Fitting a helical minibinder to a LigA domain

The site on this target, a bacterial protein containing the LigA subunit domain of the extradiol ring-cleavage dioxygenase LigAB, posed a problem of mixed chemistry. Its helices presented aliphatic and aromatic side chains interspersed with acidic and basic ones. A binder had to cover the oily surface while leaving nearby charges paired or exposed to water.

The target sequence was: MSQRAVEAALGKLICDDSFRRDFYQDAEAAAARAGFFLTPIELASLHKIEPEAIEVFVAHVDDRVRRAEAALRHSRPTLIRR

The starting 83-residue minibinder was: SNSKKELFIPIVDFLIKMVKSLSDDQKEELEELGEEAEDEFDDSDDEKETAEKVAEELKELVKSYGHELAEIAVNYLVKLLLQ

Predicted structure:
Amino acid sequence: MSQRAVEAALGKLICDDSFRRDFYQDAEAAAARAGFFLTPIELASLHKIEPEAIEVFVAHVDDRVRRAEAALRHSRPTLIRR
Amino acid sequence: SNSKKELFIPIVDFLIKMVKSLSDDQKEELEELGEEAEDEFDDSDDEKETAEKVAEELKELVKSYGHELAEIAVNYLVKLLLQ
């Protein structure tokens, strides 16, 4: 299976609550809508991950991710657009 | 001060939950690695160096299991959270 494709989709599942919700309702449609070109094996493998496992992980690291995103926002958009 | 320790333990827990086909011995090995890494972080003067060391140990252990999704996941999570 493609490491790059699976990493990108897994990262989206972790970082984007809306994508995660949509993926577990209809994985093929959600992946297509987000622009992920996954093989049936890759899609099935990601779908086998329990959504609860992702939710628990995100809950443990959520504050760290929010702070990292805020820091990137201040350094990237401010420097680029101003 | 040991913010990387606080991320490493959830990565181990996620891998255990994500890969349903892991044997009881493999799950125990991951749990033991997590405990050893926790001690290394607690004793460490250099959080970044410790994180790099334990991340490599985790990746090598997971690689030995031959679970392609788990190998991909650990590589991503280490890059995202421990760098």
């Amino acid at each position: 299976m493609s490491q790059r494709a699976v990493e990108a989709a897994l990262g989206k599942l972790i970082c984007d609550d809306s994508f995660r919700r949509d993926f577990y309702q209809d994985a093929e449609a959600a992946a297509a809508r987000a622009g992920f070109f996954l093989t049936p094996i890759e899609l099935a493998s990601l779908h086998k991950i329990e959504p609860e496992a992702i939710e628990v992980f995100v809950a443990h690291v959520d504050d760290r991710v929010r702070r990292a995103e805020a820091a990137l926002r201040h350094s990237r958009p401010t420097l680029i657009r101003r | 001060s040991n913010s990387k320790k606080e991320l490493f333990i959830p990565i181990v827990d996620f891998l255990i939950k994500m890969v349903k086909s892991l044997s009881d011995d493999q799950k125990e090995e991951l749990e033991e690695l997590g405990e050893e890494a926790e001690d290394e972080f607690d004793d460490s003067d250099d959080e970044k160096e410790t994180a790099e060391k334990v991340a490599e140990e985790l990746k090598e252990l997971v690689k030995s299991y031959g679970h392609e999704l788990a190998e991909i996941a650990v590589n991503y999570l280490v890059k995202l959270l421990l760098q």

All structures and outcomes here were computed, with designs judged at the predicted interface, and none was measured. Each mutant was compared with the parent, meaning the best design up to that point, and every replacement was made in the binder.

The starting binder docked through its first and fourth helices. On the first, Leu7, Pro10, Ile11 and Phe14 lay along the target surface around Phe57 and Val61, while Glu6 formed a salt bridge with target Arg64. On the fourth, Leu69, Ile72 and Tyr76 covered the target's N-terminal region and the area around its Ile49.

With Y76H/L81I, predicted binding deteriorated sharply. Binder Tyr76 had packed against target Glu7, Gly11 and Ile14, but the smaller histidine reached only Gly11. At binder position 81, isoleucine kept leucine's contact with target Phe57 and lost Val61. Binder Glu68 also let go of target Met1. Reduced surface coverage was a likely cause, though the blame could not be divided between the replacements.

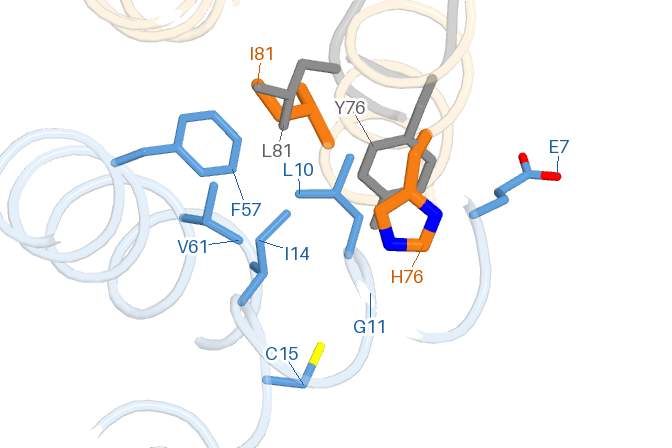
Y76H/L81I near target Glu7, Gly11, Ile14, Phe57 and Val61, with old side chains gray, new ones orange and target residues blue. Only one of the repeated predictions is pictured each time, with dashes for its possible hydrogen bonds; the description keeps to bonds found in a majority of the models.

Once F14V/Y76Q was present, the binder's hold was expected to loosen greatly. Binder Phe14 had spanned target Ile49, Ala53, Ile54 and Phe57, a nonpolar patch well suited to a broad ring. The mutant gave up both this ring and that of Tyr76, and no reliable bound arrangement emerged.

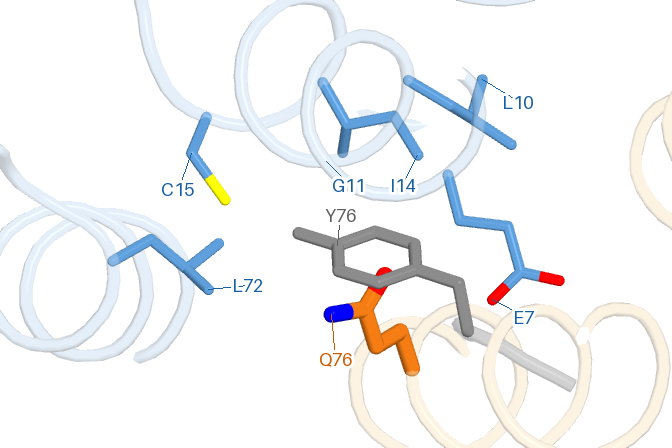
Y76Q beside target Glu7, Leu10, Gly11 and Ile14.

The S3E/L81V mutant was predicted to associate about as readily as the parent. Binder Ser3 had made a backbone-mediated hydrogen bond with target Arg64, and Leu81 had touched target Phe57 and Val61. Neither new residue kept a consistent contact, which suggested that these peripheral interactions were dispensable.

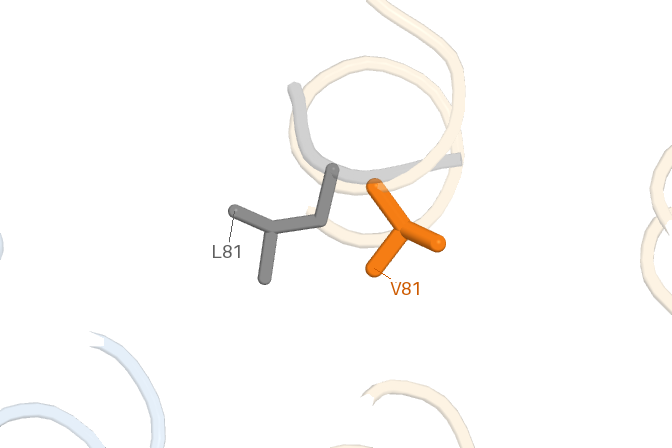
L81V, with the old binder laid onto the new pose and no target residue near enough to be drawn.

K79Y probably left the binder attached less tightly, according to the prediction. Binder Lys79 had formed a salt bridge with target Glu7, whereas tyrosine packed against and hydrogen-bonded to target Glu69. The new contacts evidently brought no net benefit, but this mutant alone could not show whether the lost charge or the added bulk mattered.

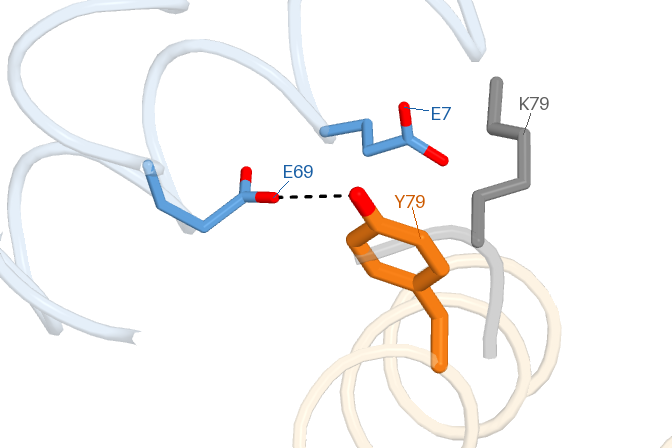
K79Y with target Glu7 and Glu69.

The binder carrying Y76I fell far short of the parent in modelled binding. Isoleucine touched target Glu7 and Leu10 but left Gly11 and Ile14, and binder Glu68 lost its hydrogen bond to the backbone of target Met1. A glycine in a helix leaves a flat, open spot, which a ring can plausibly cover better than a short, branched chain. Hydrophobicity alone was not enough.

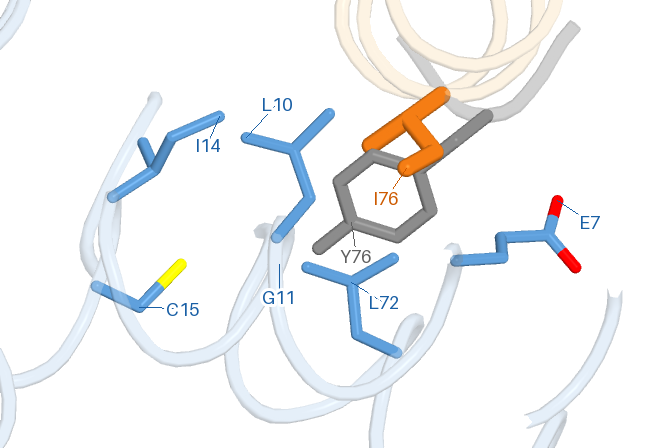
Y76I among target Glu7, Leu10, Gly11 and Ile14.

Relative to the parent, M18I made the computed interaction weaker. Both methionine and isoleucine packed against target Ile49, so the contacts did not explain the difference. Methionine's longer, more flexible chain may simply have fitted better.

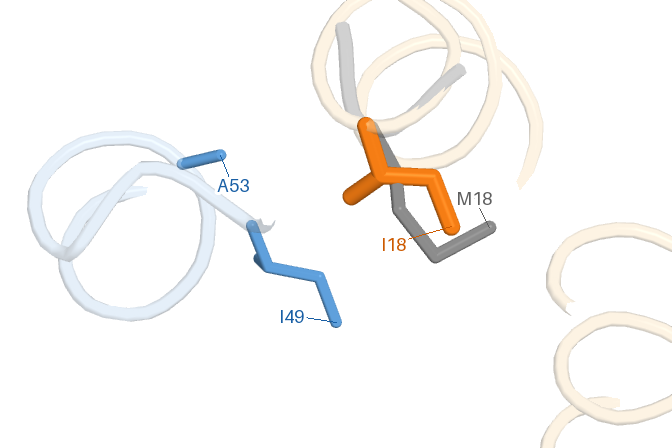
M18I next to target Ile49 and Ala53.

For S3F/L69N, predicted binding fell steeply. Binder Leu69 had rested on target Ser45 and Ile49, and Ser3 had sat by target Arg64, but the mutant could not be placed with confidence. Burying asparagine's amide against a largely nonpolar surface would be costly, although the new phenylalanine might also have contributed.

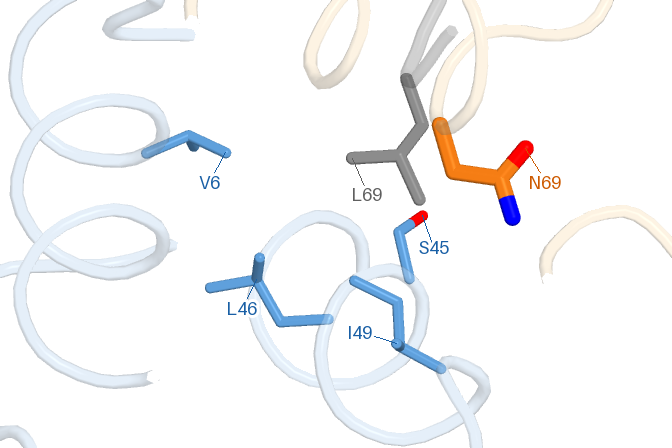
L69N near target Val6, Ser45, Leu46 and Ile49.

With I72T/L81H in place, the modelled grip slackened severely. Binder Ile72 had nestled among target Met1, Gln3, Val6 and Glu7, and the mutant had no dependable pose. Since position 81 had already tolerated losing its contacts, the smaller, more polar threonine was the likelier culprit, but it was not tested alone.

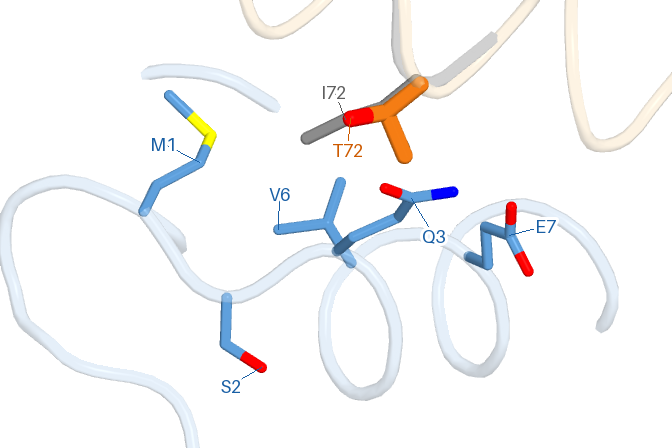
I72T laid onto the earlier design's pose, beside target Met1, Gln3, Val6 and Glu7.

The L77M mutant was expected to associate less readily than the parent. Methionine retained leucine's contact with target Phe57. Binder Leu80 also reached that ring, and Tyr76 gained a hydrogen bond to target Glu69. These contacts did not account for the decline, a reminder that more contacts need not mean a better fit.

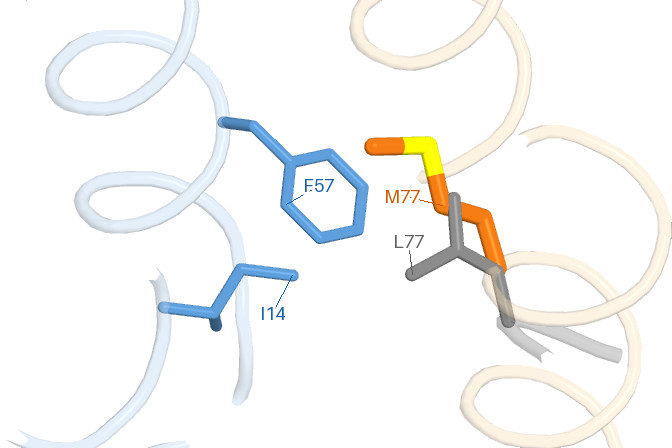
L77M with target Ile14 and Phe57.

S3E/K17R probably made the binder hold on more tightly, by the computed comparison. Glu3 kept the backbone-mediated hydrogen bond with target Arg64. Binder Lys17 had touched target Ala53, and the longer arginine extended to Val56 too, while Leu81 slipped off target Phe57. Arginine's extra reach over nonpolar surface and glutamate's charge near Arg64 were both plausible benefits, and neither was isolated. This mutant became the parent, carrying both replacements forward.

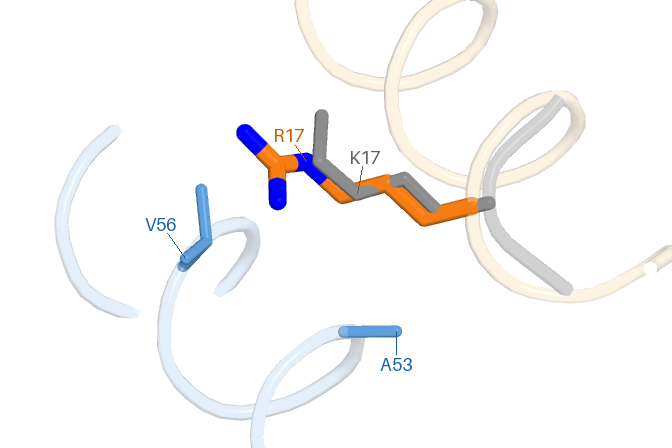
K17R alongside target Ala53 and Val56.

Carrying I11R/D13T, the binder performed far below the new parent in predicted binding. Binder Ile11 had packed on target Phe57, while Asp13 had only grazed target Val56. No trustworthy pose remained. Forcing a charged arginine into a hydrophobic contact seemed the more probable cause, though the two changes were not separated.

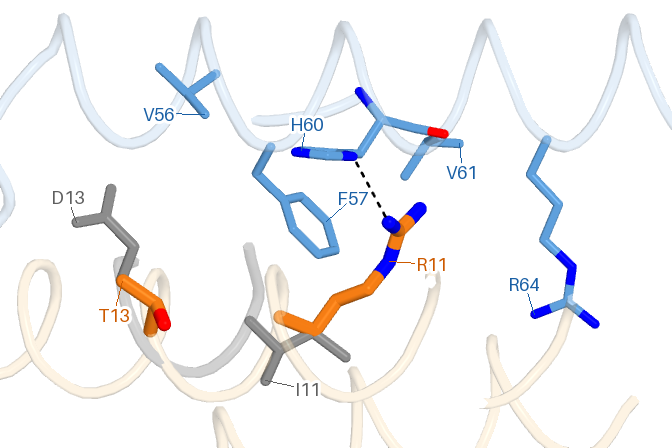
I11R/D13T facing target Val56, Phe57, His60, Val61 and Arg64.

K79E made the modelled interaction neither clearly stronger nor weaker. The salt bridge to target Glu7 disappeared, and the glutamate found no steady partner. That bridge therefore seemed to be worth little, as is common for ion pairs exposed to water. The earlier cost of tyrosine here more likely reflected its bulk or placement than the missing positive charge.

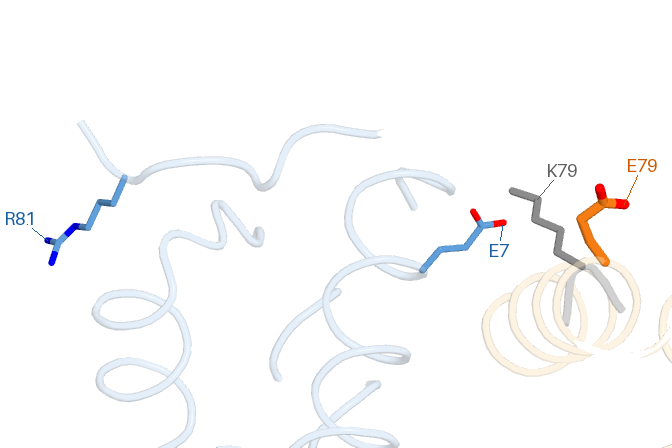
K79E with target Glu7 and Arg81.

With F14S, computed binding dropped drastically. Serine was too small and polar to replace a ring that had covered target Ala53, Ile54 and Phe57, and the complex lost any well-defined arrangement. This single replacement marked binder Phe14 as a likely anchor, consistent with the earlier mutant containing valine there.

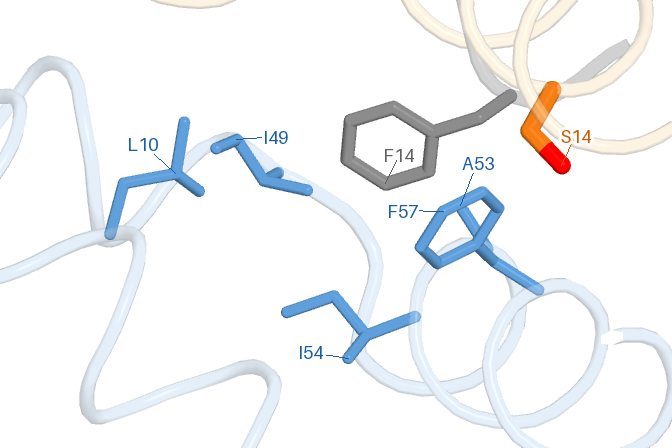
F14S laid onto the earlier design's pose, near target Ile49, Ala53, Ile54 and Phe57.

When Y76M/Q83R was present, the hold was predicted to loosen. Methionine touched target Glu7, Leu10 and Gly11, just as tyrosine did in this parent, while Arg83 lost the contact that Gln83 had made with target Ala68. Either that loss or the exchange of a flat ring for a flexible chain could have been responsible.

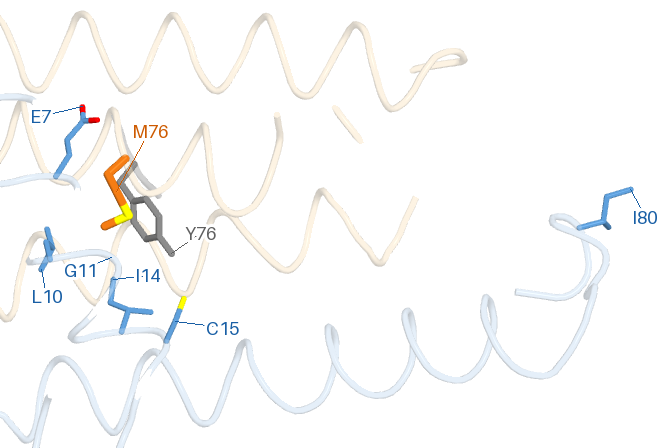
Y76M among target Glu7, Leu10, Gly11 and Ile14.

The R17H/A73H mutant was computed to associate far less readily, and its position on the target became uncertain. Binder Arg17 had lain across target Ala53 and Val56, and Ala73 had just brushed target Leu10. Histidine might have lacked reach at the first position, caused crowding at the second, or both.

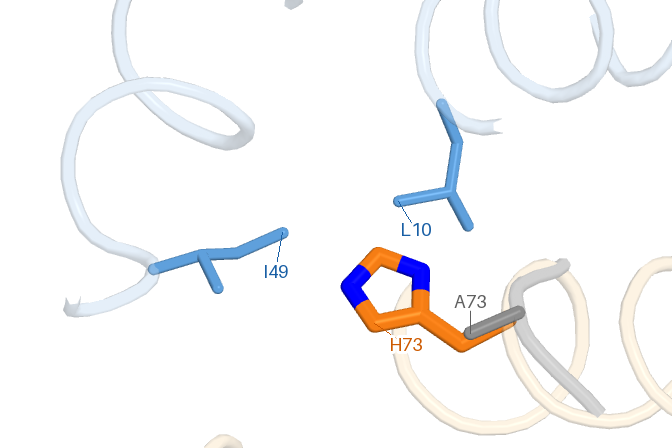
A73H laid onto the earlier design's pose, beside target Leu10 and Ile49.

L7F probably gave tighter binding, the prediction indicated. Binder Leu7 had packed against target Val61 and Arg64, whereas phenylalanine lay on Val61 and Val65, a pair of nonpolar side chains suited to its larger face. Elsewhere, binder Ile72 gained a backbone-mediated hydrogen bond with target Gln3, and Gln83 reached target Ala71 and Leu72. The ring may thus have improved the seating of both helices. L7F was kept in the next parent.

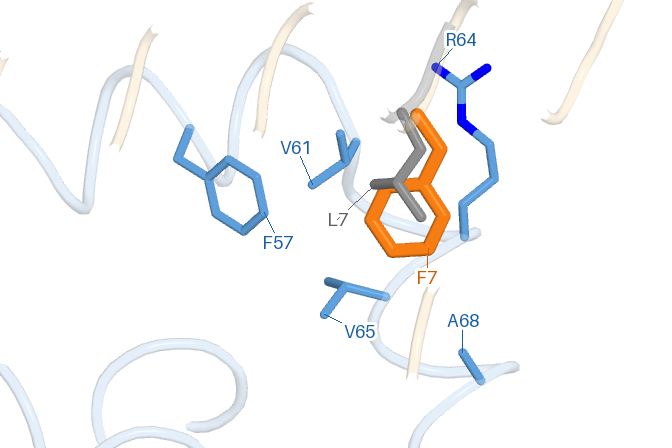
L7F near target Phe57, Val61, Arg64, Val65 and Ala68.

The binder bearing Y76H alone underperformed this parent in modelled binding. Histidine preserved tyrosine's hydrogen bond to target Glu69 and its packing on Glu7 and Gly11, but no longer packed on Leu10 or Glu69. The parent's contacts with target Ala71 and, through hydrogen bonding, Gln3 also faded. Keeping a ring and a hydrogen bond apparently could not make up for the smaller footprint.

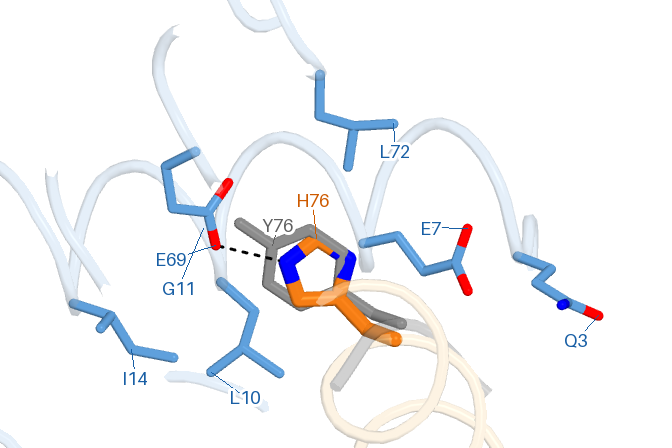
Y76H with target Glu7, Leu10, Gly11 and Glu69.

Relative to the parent, L69W made the predicted interaction much weaker. Leucine had fitted against target Ser45 and Ile49, but tryptophan yielded no credible pose. Together with the earlier asparagine mutant, this suggested a space suited to a nonpolar side chain of moderate size.

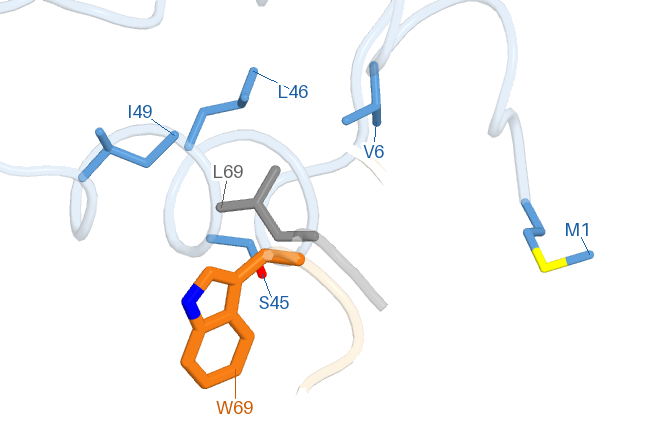
L69W beside target Val6, Ser45, Leu46 and Ile49.

The best design overall carried S3E/L7F/K17R and was predicted to bind far better than the start, with a confidently modelled interface.

Its sequence was: SNEKKEFFIPIVDFLIRMVKSLSDDQKEELEELGEEAEDEFDDSDDEKETAEKVAEELKELVKSYGHELAEIAVNYLVKLLLQ

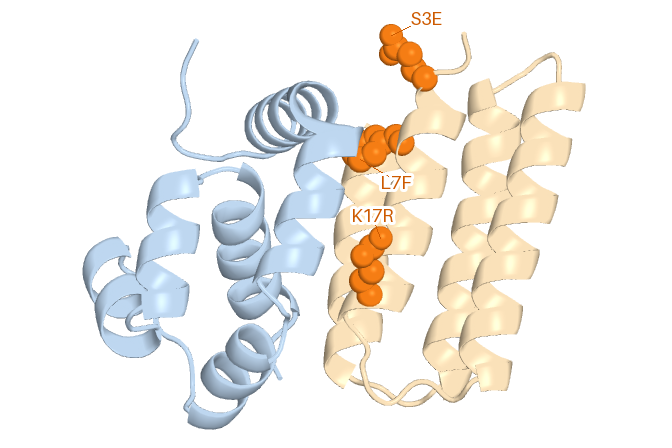
The final complex, with the target pale blue, the binder pale orange and the side chains that differ from the start as orange spheres.

The predictions favored a binder with large aromatic side chains at three places: Phe14 over target Ala53, Ile54 and Phe57, Phe7 over target Val61 and Val65, and Tyr76 across target Leu10 and Gly11. Around these, they favored keeping Met18 and Leu69 against target Ile49 and Leu77 against target Phe57. Evidence from paired replacements also supported nonpolar Ile11 and Ile72, a small Ala73, and Arg17 together with Glu3. The salt bridge from binder position 79 and the contacts of position 81 appeared expendable. The changes to avoid were shrinking the aromatic anchors, putting polar or charged groups into the hydrophobic contacts, and adding bulk at binder positions 69 or 79.